A tryptophan lies on the β-sheet face of the target, a CSD domain-containing protein, beside a tyrosine and a pair of phenylalanines. Charged residues border this aromatic patch, and the starting nanobody meets it with CDR3.

Target: MATGVVKWWNSEKGYGFIQVDDGSPDIFVHFSGLQTGQNGLEENQKVEFVVSQGTRGAQAVEVRALD

Starting nanobody: EVQLVESGGGLVQPGGSLRLSCAASGRISDLSLTAWYRQAPGKGRELVAGIFRSGSTNYADSVKGRFTISRDNAKNTLYLQMNSLRPEDTAVYYCAASGDRRITSGTIHYEIFDYWGQGTLVTVSS

The predicted pose of the binder on its target:
Amino acid sequence: MATGVVKWWNSEKGYGFIQVDDGSPDIFVHFSGLQTGQNGLEENQKVEFVVSQGTRGAQAVEVRALD
Amino acid sequence: EVQLVESGGGLVQPGGSLRLSCAASGRISDLSLTAWYRQAPGKGRELVAGIFRSGSTNYADSVKGRFTISRDNAKNTLYLQMNSLRPEDTAVYYCAASGDRRITSGTIHYEIFDYWGQGTLVTVSS
């Protein structure tokens, strides 16, 4: 499990980026990677997630809000 | 709407070099992220290299040290310099772009790109 803070979220396109707490590069997150019950993200929201290394690129999955 | 047109593809021997160009119909400096993808026969499109407006770059491991992505804002063009070409580099190469101004850095995922070119074929063969 990794943690970070939502840098921004595009509600129209259903994606955004997370600033990762350990200083790793910002990570892409799509709406489909949010945990059940998480209906979107907000700028500055604290989150936990898993990094997925899919063929379409690295992204955050199993994303849920901590705050 | 932004139109992207690739050129510079062709047949080249292993170990050779090619430079791909992608001309943009709008101002390339307004595009927050531009990238090259490639698609080999029977495979999906894969990221080759991307460059953010800031100048930050991202490369696939398979091309690091051999390929260089760059922009020329005055010429409104994205480039891919390909050196030390190998037969496995054979593919159709696509230019892609996003204008979403919030994109400044980070991992590059296929879903980010709104605009795609038609592709240019690169064949690396004896």

All structures and binding outcomes here are computed by a model, and none comes from an experiment. Numbering is sequential along each chain, with no antibody scheme. Each variant is made from, and compared with, the template, meaning the best design so far. Mutations are always in the nanobody.

What happens with G106→S and I108→A in CDR3?

Prediction: The variant ranks far lower. G106 only grazes target F17 and D26, and I108 lies lightly against target R56, G57 and A58. The model cannot place the variant reliably. Glycine may permit a backbone shape the loop needs, but either mutation could be responsible.

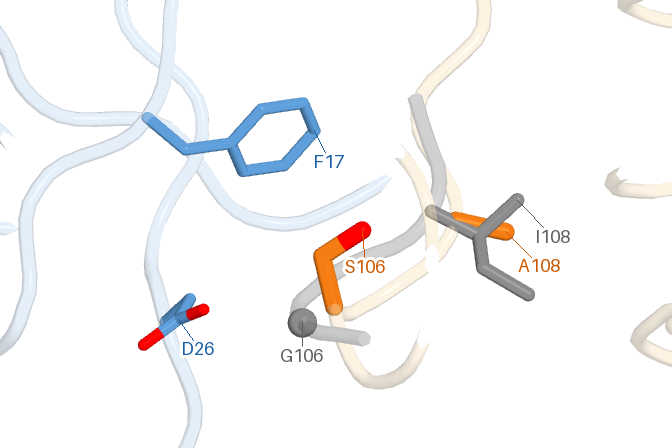
G106→S and I108→A near target F17 and D26, with old side chains gray, new ones orange and target residues blue. Each close-up shows one of several predicted models, with close polar atoms joined by dashes; the description keeps to bonds found in a majority of the models.

How do H109→Q and I112→Y fare?

Prediction: They come out far behind. H109 rests against target F28, R56 and G57 and hydrogen-bonds to Q59, while I112 covers target F17 and F28. No dependable complex emerges. Glutamine lacks histidine's flat ring, and tyrosine may be too bulky.

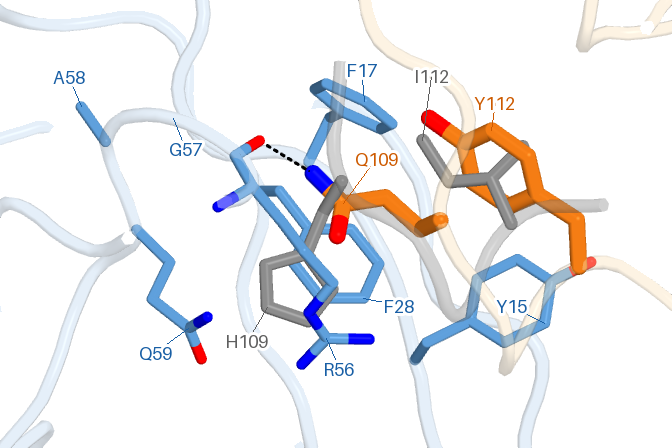
H109→Q and I112→Y with target F17, F28, R56 and Q59.

What if I112→Y is paired with G106→Y?

Prediction: Binding is much less likely, by the model. Large rings replace a glycine near target F17 and an isoleucine lying against it. Crowding is plausible, though the variant's placement is too uncertain to show it.

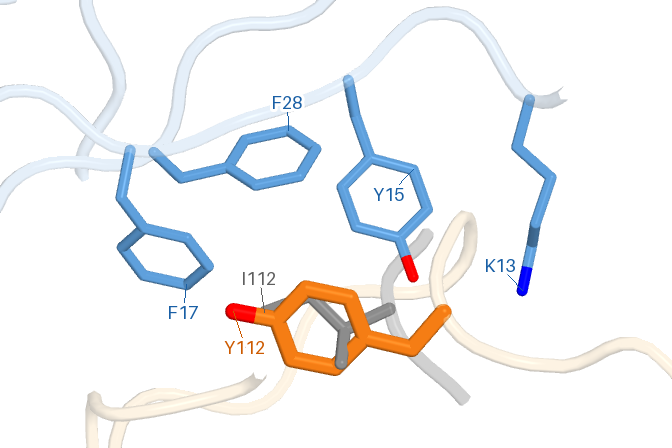
I112→Y beside target Y15, F17 and F28.

What follows from D100→G and T107→Y in CDR3?

Prediction: Computed affinity is far lower. D100 hydrogen-bonds to target N10 and Y15. T107 pairs its backbone with target D26 and hydrogen-bonds to the backbone of F28 and A58. The variant has no settled pose; glycine lacks aspartate's carboxylate, and tyrosine probably cannot fit where threonine does.

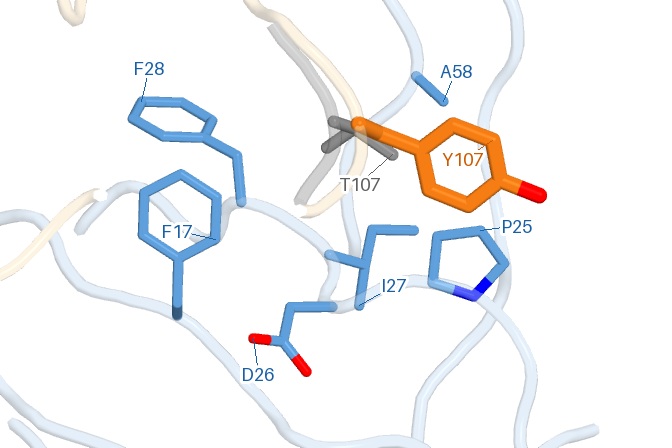
T107→Y among target D26, I27, F28 and A58.

How does the loop take S105→Y and E111→W?

Prediction: The pair is computed to be strongly unfavorable. S105 hydrogen-bonds to target D26, and E111 touches target F28 and forms a salt bridge with R56. The new contacts are uncertain, but tryptophan cannot supply that charge pairing.

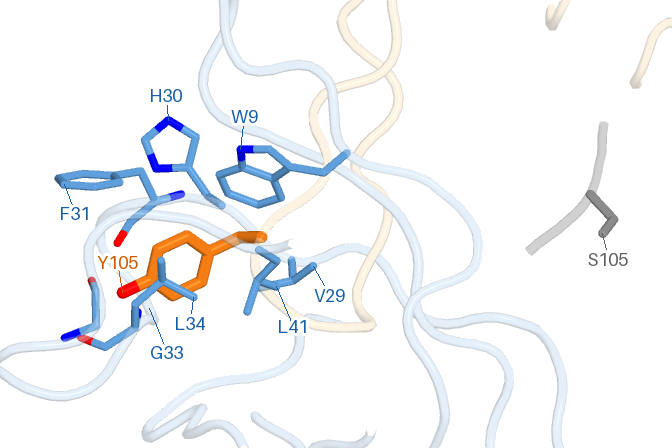
S105→Y, with the variant overlaid on the template's pose and target W9, H30 and F31 among the residues drawn.

Where do T104→W and G106→H rank?

Prediction: They rank lower. T104 hydrogen-bonds to target K7, and tryptophan removes its hydroxyl, while histidine adds bulk near target F17 and D26. Without a reliable pose, the cause stays open.

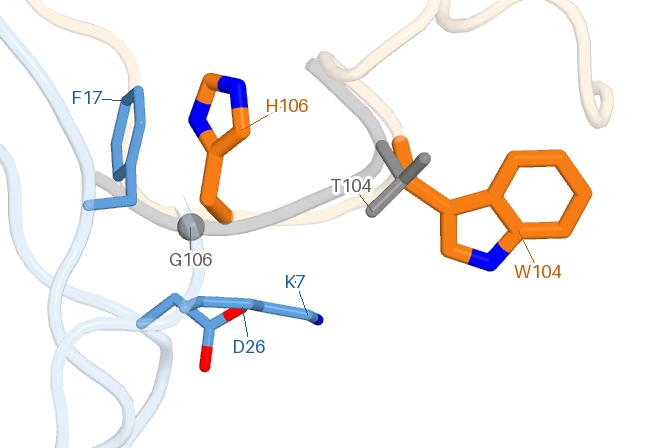
T104→W and G106→H near target K7, F17 and D26.

What do H109→N and Y110→L do?

Prediction: The ranking is about level, and the template stays. N109 keeps contact with target F28 and R56 but loses G57 and Q59. L110, like tyrosine, lies against target R56 and pairs with its backbone, so that bond needs no aromatic ring.

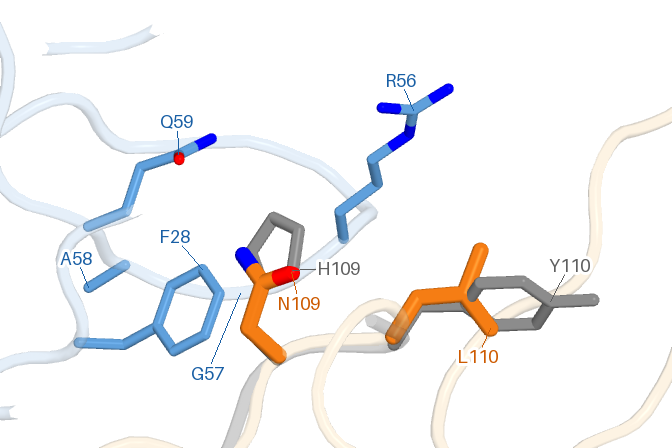
H109→N and Y110→L with target F28, R56 and Q59.

What about Y110→D with I112→L?

Prediction: This variant comes out far ahead and becomes the template. D110 keeps the contacts with target R56 and adds a salt bridge to it. L112 reaches target Y15 as well as F17 and F28, suggesting that leucine's branching suits the aromatic patch. Elsewhere, binder R102 gains a hydrogen bond to the backbone of target W9, and E111 meets target H30. Either mutation, or both, may explain the gain.

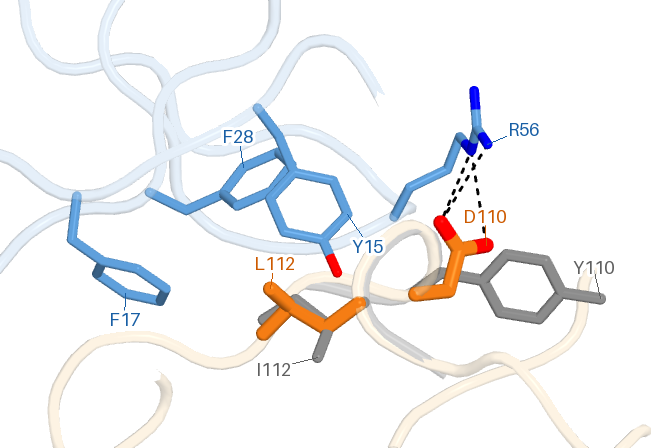
Y110→D and I112→L with target Y15, F17, F28 and R56.

How does S105→Q fare alongside the reversal D110→Y?

Prediction: Modelled affinity is higher, and both mutations join L112 in the template. Serine hydrogen-bonds to target D26; the longer glutamine does too, while also lying against it and bonding to its backbone. This may outweigh losing position 110's salt bridge and the hydrogen bonds from binder D100 and R102 to target Y15 and W9. That salt bridge appears dispensable.

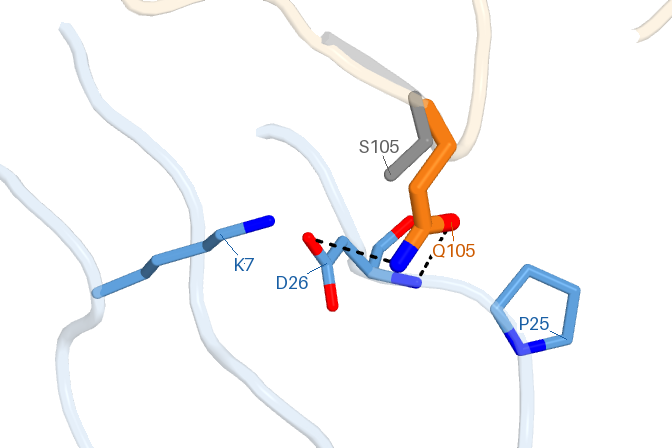
S105→Q beside target K7, P25 and D26.

What results from H109→D and E111→Q?

Prediction: The design falls far behind. Of histidine's partners, D109 keeps only target F28. Q111 hydrogen-bonds to target H30 but gives up F28 and the salt bridge to R56, and binder Y110 loses its backbone bond to that arginine. Releasing the target's R56 loop is a likely cause.

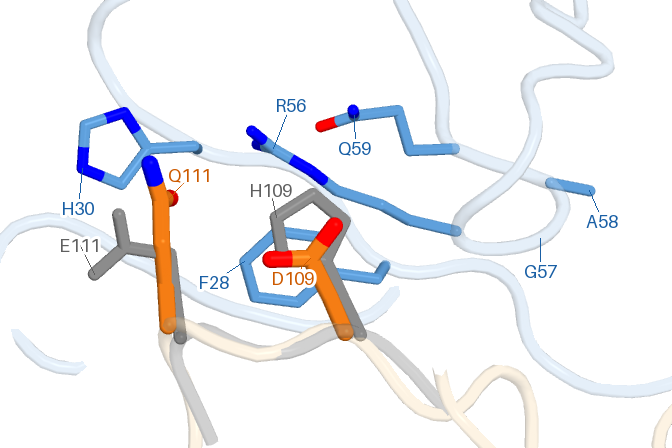
H109→D and E111→Q with target F28, H30, R56 and Q59.

How do the hydrophobic mutations D100→V and T107→I compare?

Prediction: They rank far lower. V100 leans on target W8 and K13, where this template's aspartate makes only light contact. I107 retains backbone pairing with target D26 but, lacking a hydroxyl, loses the bonds to F28 and A58. Binder Q105 also loses its bond to the target backbone. A new salt bridge from binder R102 to target E43 apparently cannot compensate.

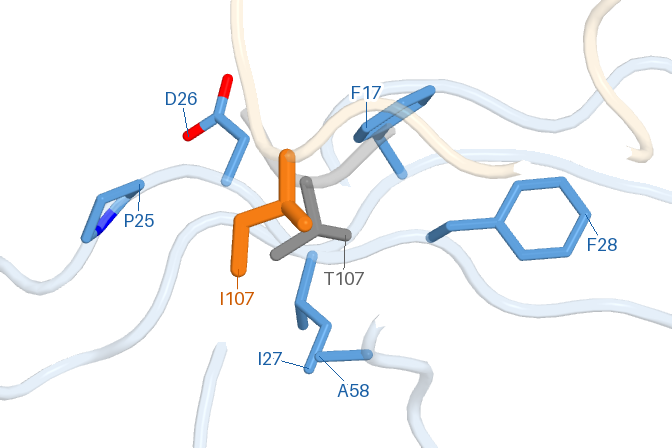
T107→I among target P25, D26, F28 and A58.

What if D100→G comes with H109→M?

Prediction: By the model, this variant is far less likely to bind. It removes a side chain near target W8 and N10 and the ring between target F28 and Q59. No trustworthy pose shows which loss matters more.

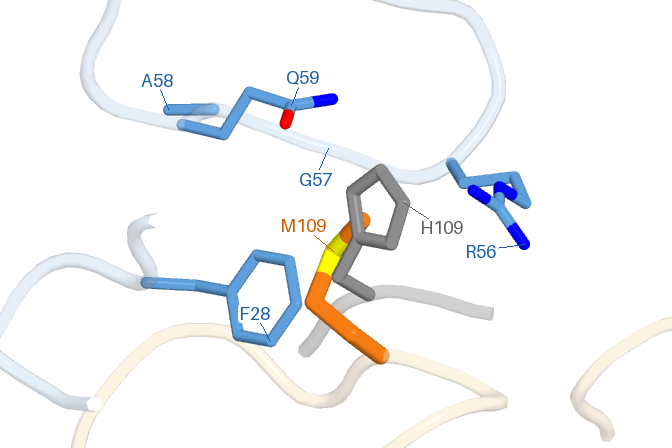
H109→M with target F28, R56 and Q59.

What is the effect of L31→I in CDR1 with Y110→F?

Prediction: The pair is computed to be favorable, and both enter the template. Position 31 makes no lasting target contact with either side chain, and F110 holds target R56 just as tyrosine does. The contacts do not explain the gain.

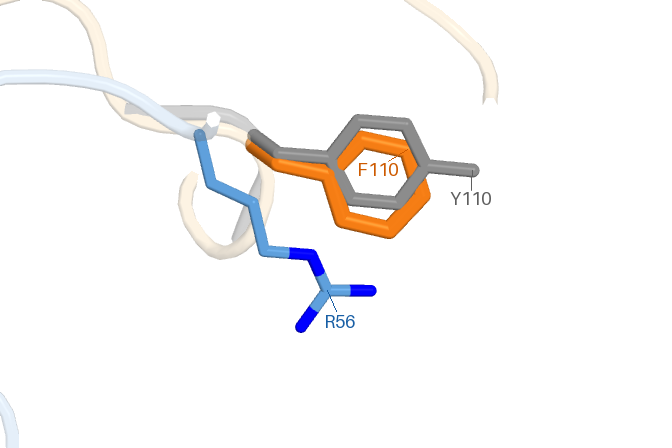
Y110→F beside target R56.

Where do G99→Q and F110→L in CDR3 leave the design?

Prediction: It ranks lower. G99 brushes target K13, whereas Q99 finds no steady partner. L110 keeps the backbone bond and packing with target R56, so the contacts offer no clear reason.

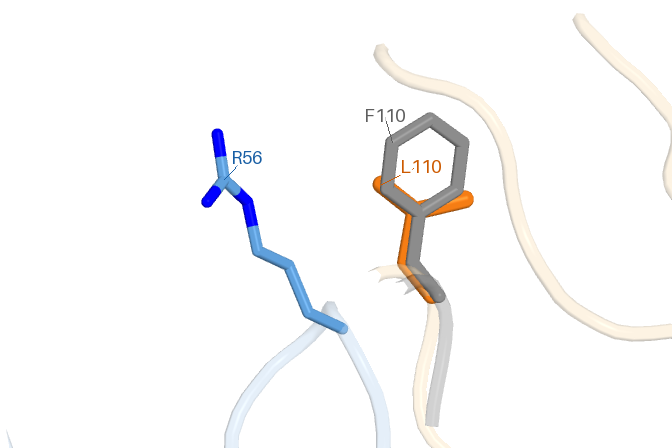
F110→L beside target R56.

What comes of F110→D and D114→W in CDR3?

Prediction: Expected affinity is essentially unchanged, and the template is kept. D110 adds a salt bridge to target R56, while W114 loses one to target K13 but still touches it. W114 and binder D100 both gain hydrogen bonds to target Y15. Gains and losses may cancel.

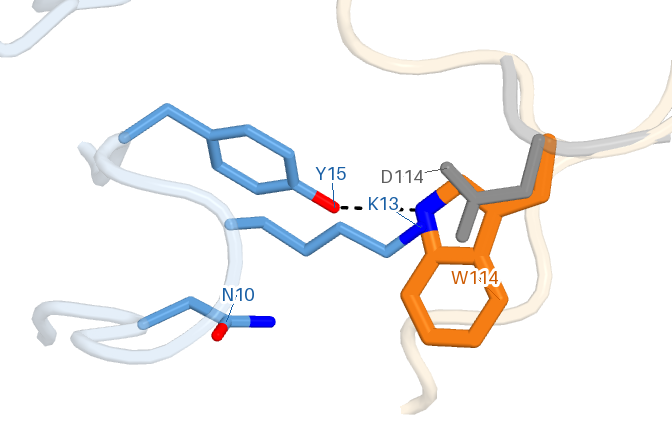
D114→W near target N10, K13 and Y15.

The best design overall carries L31→I, S105→Q, Y110→F and I112→L. It ranks far higher than the start, and its interface is predicted with confidence.

Final nanobody: EVQLVESGGGLVQPGGSLRLSCAASGRISDISLTAWYRQAPGKGRELVAGIFRSGSTNYADSVKGRFTISRDNAKNTLYLQMNSLRPEDTAVYYCAASGDRRITQGTIHFELFDYWGQGTLVTVSS

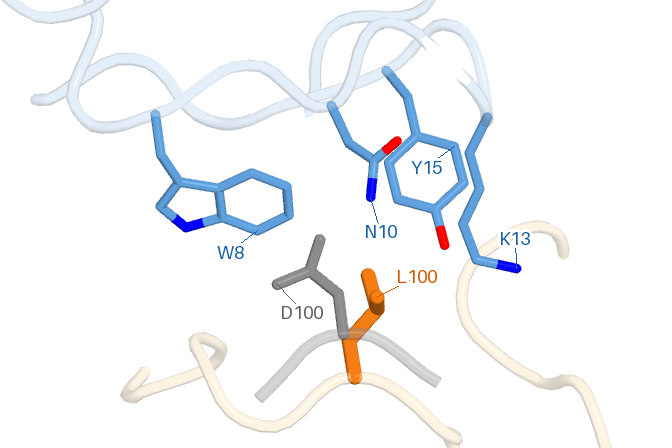
D100→L near target W8, N10, K13 and Y15.

That design is also the template for this question: how do D100→L and Q105→K compare with it?

Prediction: They come out far behind, so the design above stands. L100 contacts target W8, K13 and Y15 but loses aspartate's hydrogen bond to N10. K105 still touches target D26, yet despite their opposite charges it forms no salt bridge, and glutamine's hydrogen bonds are gone. Binder E111 also leaves target H30. Added hydrophobic contact seems a poor substitute for these polar bonds.

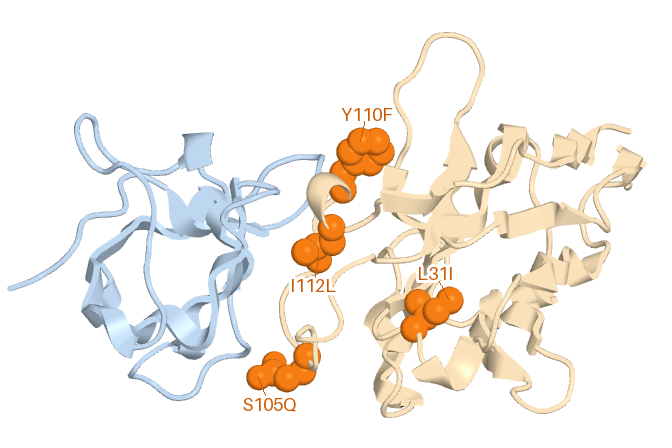
The whole final complex, target pale blue and nanobody pale orange, with side chains that differ from the start as orange spheres.

For this target, the predictions favor a CDR3 that covers the aromatic patch and hydrogen-bonds along its rim. Binder D100, R102 and I103 lie against target W8, and leucine at 112 spans target Y15, F17 and F28. On the rim, they favor aspartate at 100 for target N10, threonine at 104 for K7, glutamine at 105 for D26, and a small hydroxyl-bearing threonine at 107 for the target backbone. The target's R56 loop is held by histidine at 109, the backbone of 110 and an acidic side chain at 111.

Position 110 accepts several side chains, with phenylalanine in the best design. Asparagine at 109 is tolerated in the pair tried, as is tryptophan in place of the D114 that faces target K13. The predictions disfavor replacing G106, putting large rings at 104–107, 111 or 112, and stripping the polar groups from 100 or 107, though each of these cautions rests on paired mutations.